The target is a SnoaL-like domain-containing protein.

Target sequence: MDVVDRYFSAYNAHDLDALMGCYCAKPVAVGPGGPAEGRSDVASYHTAIWQAFPDVHVTVLQKVVDGEATAVTAVGTGRHTGPFPLTTGDVLQNTGRYVSVRCCWFFTVQDGLIVNQQVFYDQLELYLQLGLPLSRLGP

Starting nanobody, numbered sequentially along its chain: QWQLVESGGGLVQAGGSLRLSCTASGFTFRILIMGWYRQTAGNEREWVAFISTGGRTVYADSVKGRFTISRDNAKNTVYLQMNSLKPEDTAVYYCAAMREGRFGFSWGQGTPVTVSS

Predicted structure:
């Protein structure tokens, strides 16, 4: 079981200590909303997700390892019942809606620890599932 | 270097009020989502309130109607007005900032609030 397997196990357990044990001293995590740099930002990124979606679960579909690189395709599911700060600068209150969003992660692993990760998913797909109108998503 | 500094915590009787302040430096304040969290011993931090860049507010059910979050962009300050305080509100209160275009929160050092019965 490599560190990426441990990462998703901890993510799905909502276990912050186990999750942070997967990271090096100065990790960088990048998603559609931008970077999280350092252990404090990476920790709060994950706790914000777990607060917005207390039942969030990531089902890994495919995993490819090549040297220091690991790529994962997955589906993230959950029900939106907590506060969700949006990349638009707004904060979305509990909608009660379920989401199912296709995701891809790309990890760089050095010395058995995650040093960099990127997550890709369609934010429009997520926001439409949460009931946000298209007029509220654009300029 | 950025910094968040909380103030206004203290000891208060049940039913009383306190106003917490958090002053931000080293940020462009008006583009921050600002929030308050609180933490009791042996527990994880829990969210209390958020205020969006446009001034929209959201509150945890346990504080709704009693607490009010507000911002003064000219003073780079977010406030938490806490009314009708209960012993259950006893915690260390943390200011949180999330900038548009970045993930994760920046945190203050916290300000302790004790509500006695």
């Amino acid at each position: 079981m490599d560190v990426v397997d441990r990462y998703f196990s901890a993510y799905n357990a909502h276990d912050l200590d186990a999750l942070m044990g997967c990271y090096c001293a100065k990790p960088v995590a990048v998603g559609p909303g931008g970077p999280a740099e350092g252990r404090s930002d990476v920790a709060s990124y994950h706790t914000a997700i777990w607060q917005a979606f207390p039942d969030v679960h990531v089902t890994v579909l495919q995993k490819v390892v090549d040297g220091e690189a690991t790529a994962v395709t997955a589906v993230g599911t959950g029900r939106h019942t907590g506060p969700f700060p949006l990349t638009t600068g707004d904060v979305l209150q509990n909608t009660g809606r379920y989401v199912s969003v296709r995701c891809c992660w790309f990890f760089t692993v050095q010395d058995g620890l995650i040093v960099n990760q990127q997550v890709f998913y369609d934010q429009l797909e997520l926001y439409l599932q949460l009931g946000l109108p298209l007029s509220r998503l654009g300029p | 270097q950025w910094q968040l500094v909380e103030s206004g915590g203290g000891l208060v009787q049940a039913g009383g009020s306190l106003r917490l302040s958090c002053t931000a430096s080293g940020f462009t304040f008006r583009i921050l989502i600002m929030g308050w969290y609180r933490q009791t011993a042996g527990n994880e931090r829990e969210w209390v309130a958020f205020i969006s860049t446009g001034g929209r507010t959201v509150y945890a059910d346990s504080v709704k109607g009693r607490f009010t979050i507000s911002r003064d962009n000219a003073k780079n300050t977010v406030y938490l007005q806490m009314n009708s305080l209960k012993p259950e509100d006893t915690a260390v209160y943390y200011c949180a900032a999330m900038r548009e275009g970045r993930f994760g929160f920046s945190w203050g050092q916290g300000t302790p609030v004790t509500v006695s019965s």

Every structure and outcome here is predicted, and none is measured.

## Trial 1: M98K/G104P

The predicted outcome of M98K/G104P is a large loss of binding relative to the template, the best design so far and at present the starting nanobody. In CDR3, Met98 rests against the target's Pro85, while Gly104 grazes its Asp41, Ser44 and Tyr45. The variant cannot be placed reliably. A charge replacing a nonpolar contact could be responsible, as could a proline constraining the loop. Neither edit is kept.

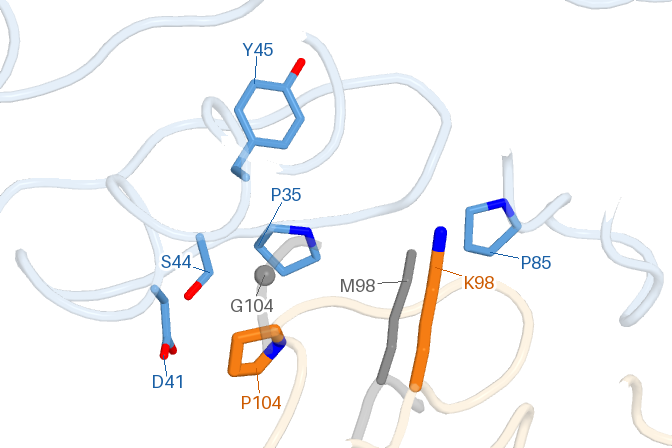
M98K/G104P near the target's Asp41, Ser44, Tyr45 and Pro85, with old side chains gray, new ones orange and target residues blue. Only one of the repeated predictions is pictured each time, with dashes for its possible hydrogen bonds; the text follows the consensus of the predictions, so the two can differ.

## Trial 2: I33Y/R102H

Carrying I33Y/R102H, the binder is predicted to bind far worse than the template, which stays. Ile33 in CDR1 fits against the target's Pro85, Gly89 and Val91. Arg102 in CDR3 lies on the target's Pro35 and shares a backbone hydrogen bond with its Gly33. No dependable arrangement emerges for the variant. Tyrosine may be too bulky, but its effect cannot be separated from that of the histidine.

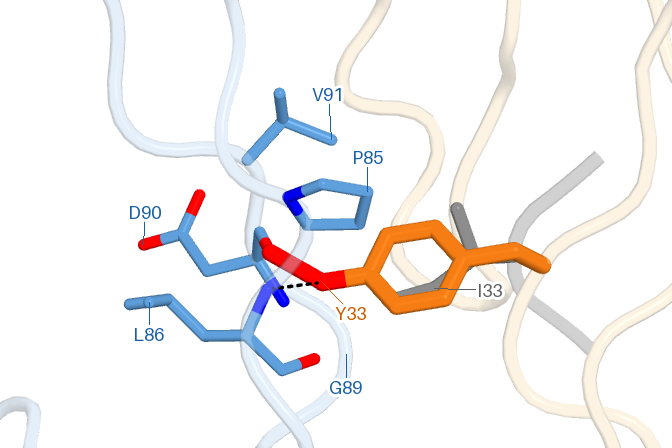
I33Y beside the target's Pro85, Gly89 and Val91.

## Trial 3: I33A

With I33A, predicted binding goes down sharply, and the edit is dropped. Alanine lacks most of the hydrocarbon with which Ile33 covers the target's Pro85, Gly89 and Val91, and the binder's placement becomes uncertain. Because this edit stands alone, it suggests that filling this nonpolar patch matters.

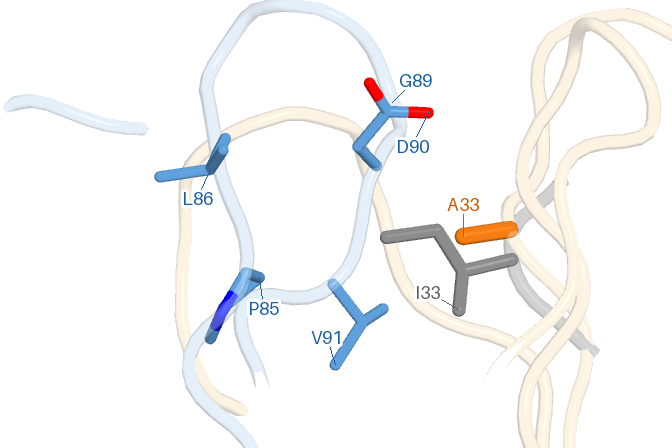
I33A beside the target's Pro85, Gly89 and Val91.

## Trial 4: Y59L

The computed outcome of Y59L is essentially no change in binding. Neither tyrosine nor leucine at this CDR2 position makes a lasting contact with the target here, which probably explains the tolerance. The template keeps Tyr59.

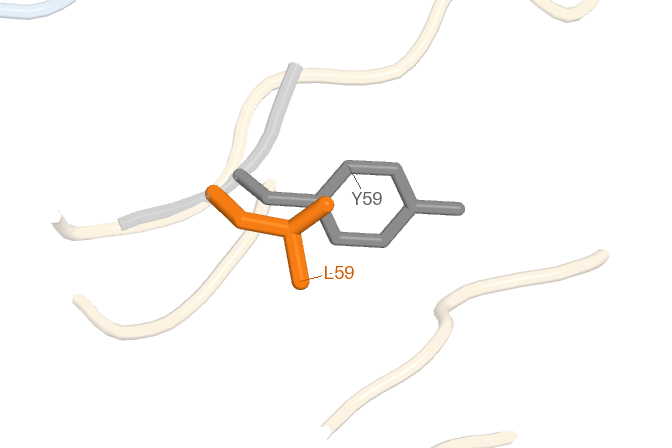
Y59L, with no target residue near enough to be drawn.

## Trial 5: R102K

Carrying R102K, the binder is expected to bind much like the template. Arg102's contacts with the target's Gly33 and Pro35 give way to a salt bridge between the lysine and the target's Asp41. Both side chains are long and positive, and the new interaction may offset those lost. Arg102 is retained.

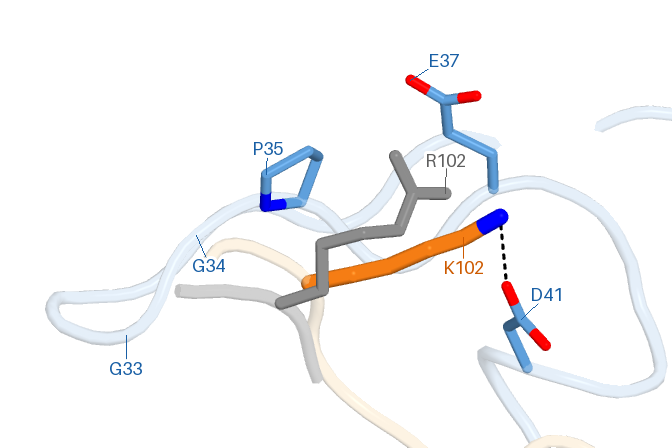
R102K near the target's Gly33, Pro35 and Asp41.

## Trial 6: G104V

With G104V, modelled binding falls steeply. Gly104 only brushes the target's Asp41, Ser44 and Tyr45, yet adding a valine side chain leaves no trustworthy complex. Valine branches at its beta carbon, right next to the backbone, so it may crowd the target's helix or distort the binder's loop. The template is unchanged.

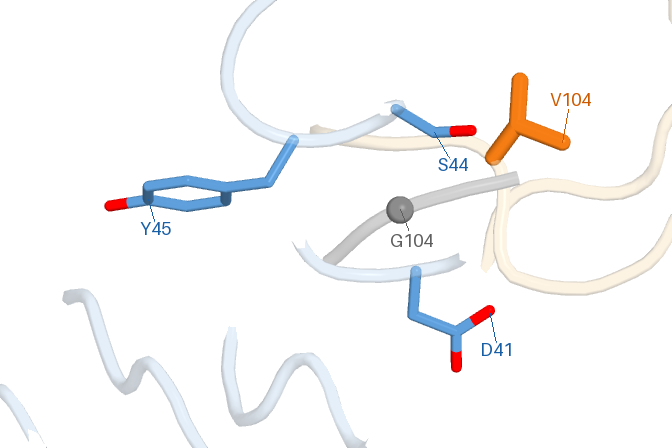
G104V beside the target's Asp41, Ser44 and Tyr45.

## Trial 7: L32N/G104H

The predicted outcome of L32N/G104H is an improvement in binding, and the variant becomes the template. Position 32 in CDR1 has no persistent target contact before or after. His104 settles against the target's Ala36, Asp41, Ser44 and Tyr45, a surface glycine hardly reaches. Next door, the binder's Phe103 gains a backbone hydrogen bond with the target's Gly33 and contact with its Phe84.

Histidine carries a flat ring beyond an unbranched beta carbon, which may let it fit where valine does not. The contacts point to His104, although a contribution from Asn32 cannot be excluded.

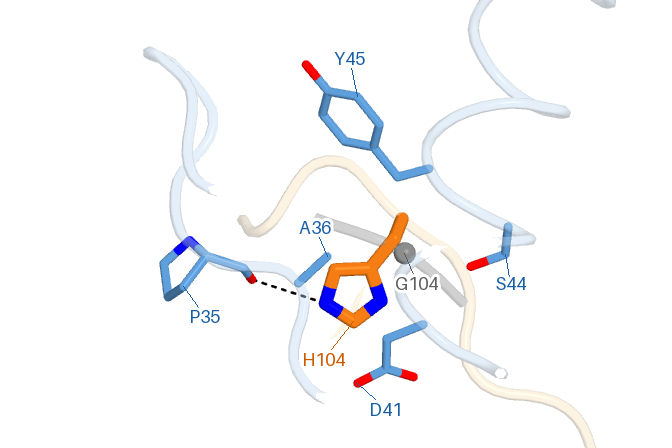
G104H among the target's Ala36, Asp41, Ser44 and Tyr45.

## Trial 8: T28K/F105W

Carrying T28K/F105W, the binder is predicted to bind better than the template, and both edits go forward. Position 28 in CDR1 holds no steady contact with either side chain. In CDR3, Trp105 does what Phe105 does, touching the target's Pro85 and hydrogen bonding through its backbone to the target's Ser44. The contacts do not explain the gain or assign it to either edit.

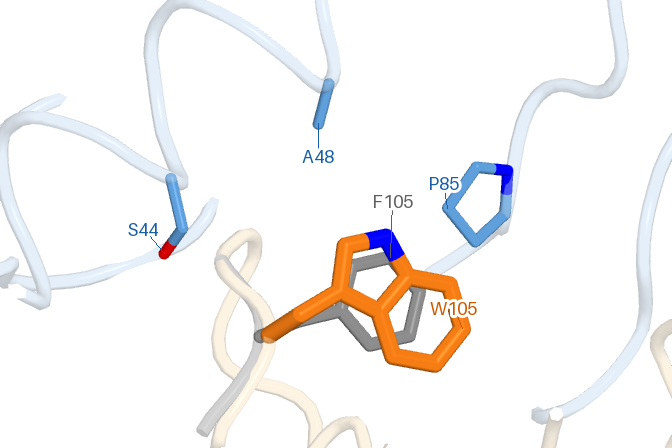
F105W near the target's Ser44, Ala48 and Pro85.

## Trial 9: R102I/H104T

With R102I/H104T, computed binding drops sharply, and both edits are discarded. In the template, Arg102 leans on the target's Pro35 and His104 covers its Ala36, Asp41, Ser44 and Tyr45; the variant has no reliable placement. Threonine is beta-branched like valine and may fit poorly for the same reason, though losing the positive charge at 102 could also matter.

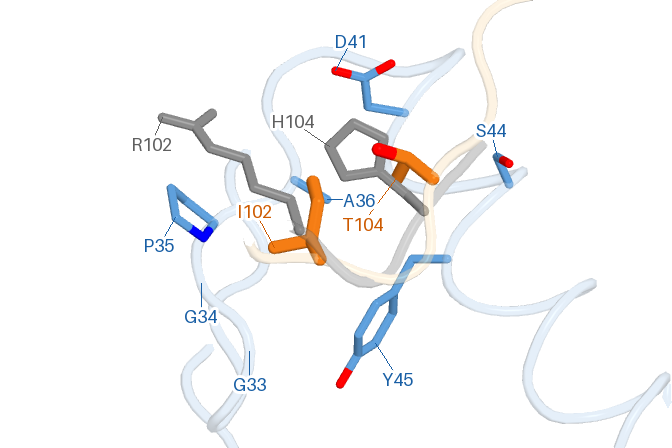
R102I/H104T near the target's Pro35, Ala36, Asp41, Ser44 and Tyr45.

## Trial 10: I33N/F103L

The modelled outcome of I33N/F103L is a large loss of binding, so the template stands. The binder's Phe103 spans the target's Gly33, Tyr45, Ala48, Ile49, Phe84 and Pro85, a largely nonpolar surface. Leucine offers less area there, while Asn33 brings a polar amide to the patch that Ile33 covers. The variant's contacts are uncertain. The result with I33A suggests that losing Ile33 could suffice, but neither edit is isolated.

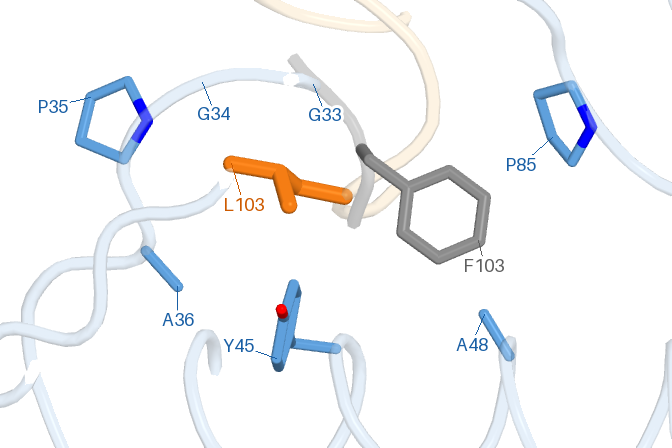
F103L among the target's Gly33, Tyr45, Ala48 and Pro85.

## Trial 11: F103I/W105L

Carrying F103I/W105L, the binder is expected to bind about as well as the template, and the pair is not adopted. Ile103 keeps the target's Gly33 and Tyr45 but trades its Ala48, Ile49, Phe84 and Pro85 for Val30, Gly31, Gly34, Pro35 and Ala36. Leu105 preserves the backbone hydrogen bond to the target's Ser44 but leaves its Pro85.

Elsewhere, the binder's Phe50 and Ser52 reach the target's Pro85 and Val91, respectively. His104 gains a hydrogen bond to the target's Asp41, while framework Trp47 loses the target's Gln51. These gains and losses appear to balance.

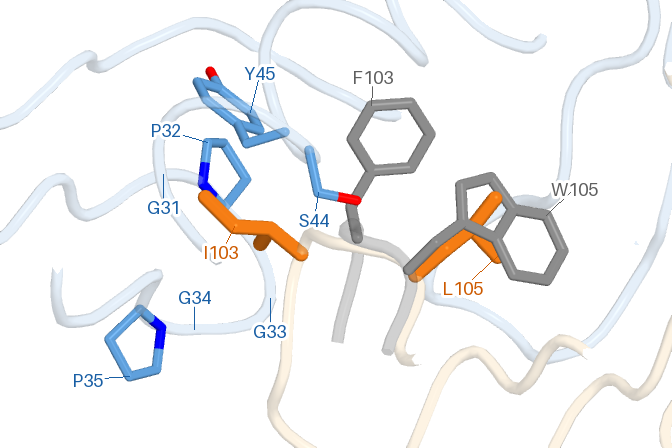
F103I/W105L near the target's Gly31, Gly33, Pro35, Ser44 and Tyr45.

## Trial 12: E100H

With E100H, predicted binding goes up, and the edit joins the template. Glu100 in CDR3 has no stable target contact, and His100 only skims the target's Thr87. The backbone hydrogen bond with the target's Gly33 passes from the binder's Phe103 to its Arg102. Removing a negative charge may help at a site with several acidic residues, but these small contact changes do not establish a cause.

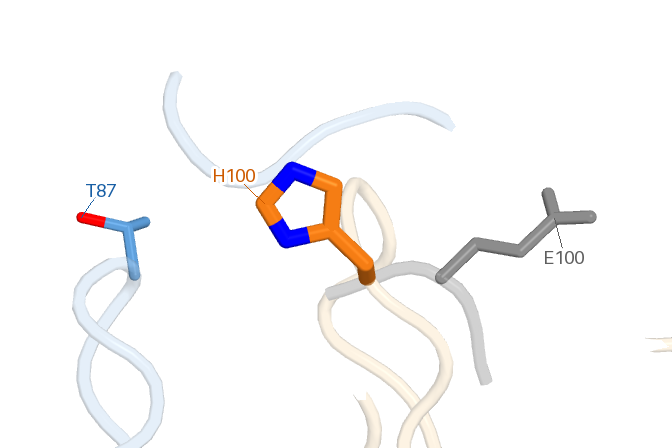
E100H beside the target's Thr87.

## Trial 13: R102E

The computed outcome of R102E is a large loss of binding, and Arg102 stays. The binder shifts, so that position 102 leaves the target's Gly33 and Pro35, meets its Phe84 and hydrogen bonds to its Tyr121, Gln123 and Tyr127. The binder's His100 and His104 now touch the target's Gly33, which Phe103 gives up while reaching the target's Ala52. In the framework, Tyr37 loses its hydrogen bond to the target's Gln51, and Trp47 loses contact with the same residue.

Since lysine is tolerated at 102 and pairs with the target's Asp41, repulsion of glutamate is a plausible cause. New hydrogen bonds need not compensate for a displaced interface.

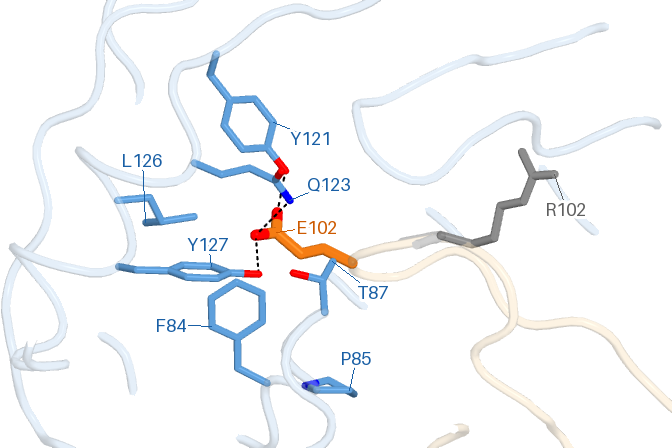
R102E near the target's Phe84, Tyr121, Gln123 and Tyr127, with the template overlaid on the variant's pose.

## Trial 14: S52Y/H104T

Carrying S52Y/H104T, the binder is predicted to bind far worse than the template, and neither edit survives. Ser52 in CDR2 sits against the target's Asp90, where tyrosine may lack room. Threonine again removes the His104 ring from the surface around the target's Tyr45, and again no convincing complex forms. This casts suspicion on Thr104, although both of its appearances involve a second edit.

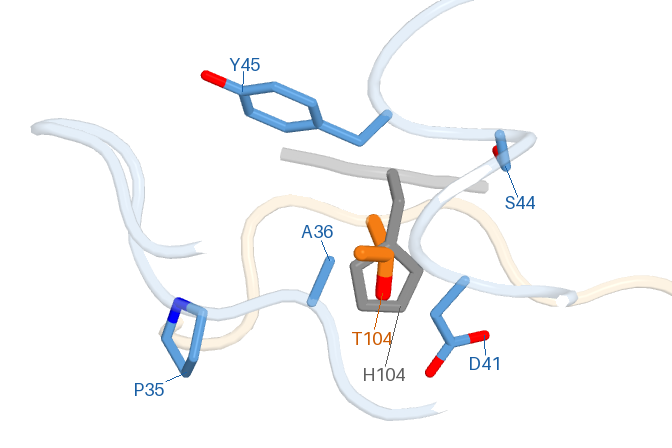
H104T near the target's Ala36, Asp41, Ser44 and Tyr45, with the variant overlaid on the template's pose.

## Trial 15: H104Y

With H104Y, modelled binding stays about level. Tyr104 covers the same target residues as histidine, Ala36, Asp41, Ser44 and Tyr45, and adds a hydrogen bond to that aspartate. Framework Trp107 gains contact with the target's Ser44, while Arg102 loses its backbone bond with the target's Gly33. Either flat ring seems to suit this site, and the template keeps His104.

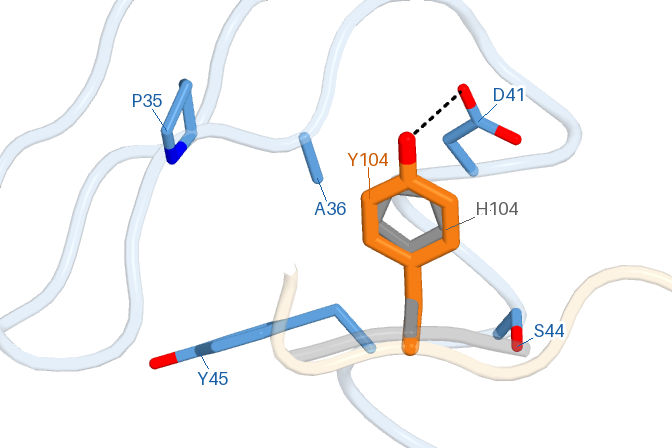
H104Y among the target's Ala36, Asp41, Ser44 and Tyr45.

## Trial 16: F50L

The predicted outcome of F50L is no appreciable change in binding. Leu50 in CDR2 meets the target's Pro83 and Val91 just as Phe50 does, suggesting that nonpolar bulk matters more here than aromaticity. The edit is not carried forward.

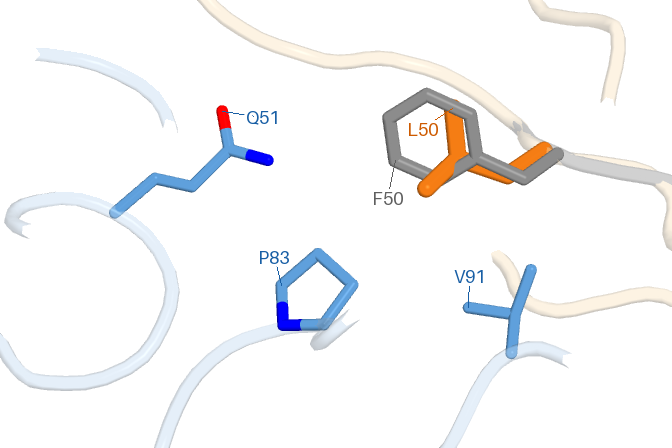
F50L near the target's Gln51, Pro83 and Val91.

## The final design

The best design carries T28K/L32N/E100H/G104H/F105W. It is predicted to bind far better than the starting nanobody, and its interface is modelled with confidence.

Final sequence: QWQLVESGGGLVQAGGSLRLSCTASGFKFRINIMGWYRQTAGNEREWVAFISTGGRTVYADSVKGRFTISRDNAKNTVYLQMNSLKPEDTAVYYCAAMRHGRFHWSWGQGTPVTVSS

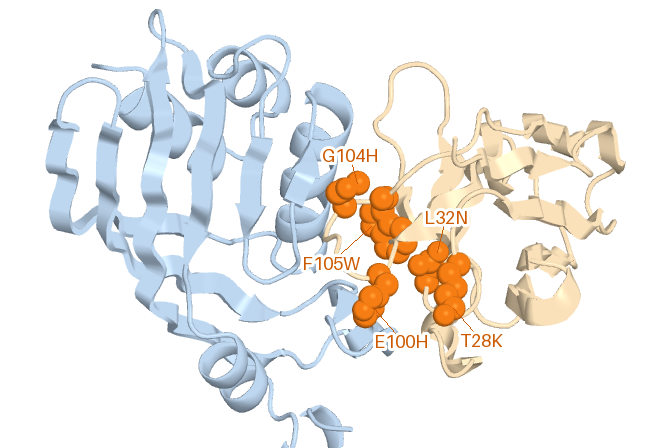
The final complex, with the target pale blue, the binder pale orange and side chains that differ from the start as orange spheres.

## What the target wants from a binder

The predictions favor nonpolar cover for the target's Pro83, Pro85 and Val91, supplied by the binder's Ile33, Met98 and either phenylalanine or leucine at 50. In CDR3 they favor a long, positive side chain at 102, a hydrophobic one at 103, and a histidine or tyrosine ring at 104 against the target's helix. His100 is preferred to glutamate, while Trp105 is supported only together with Lys28.

Polar contacts complete the modelled interface, though no edit tests them directly. Tyr37 hydrogen bonds to the target's Gln51, Thr53 does so to the backbone of its Gly89, and Arg56 forms a salt bridge with its Asp90.

The clearest things to avoid in the binder are alanine at 33, glutamate at 102 and valine at 104. Threonine or proline at 104, tyrosine or asparagine at 33, lysine at 98 and tyrosine at 52 also look unfavorable, but only on the evidence of paired edits.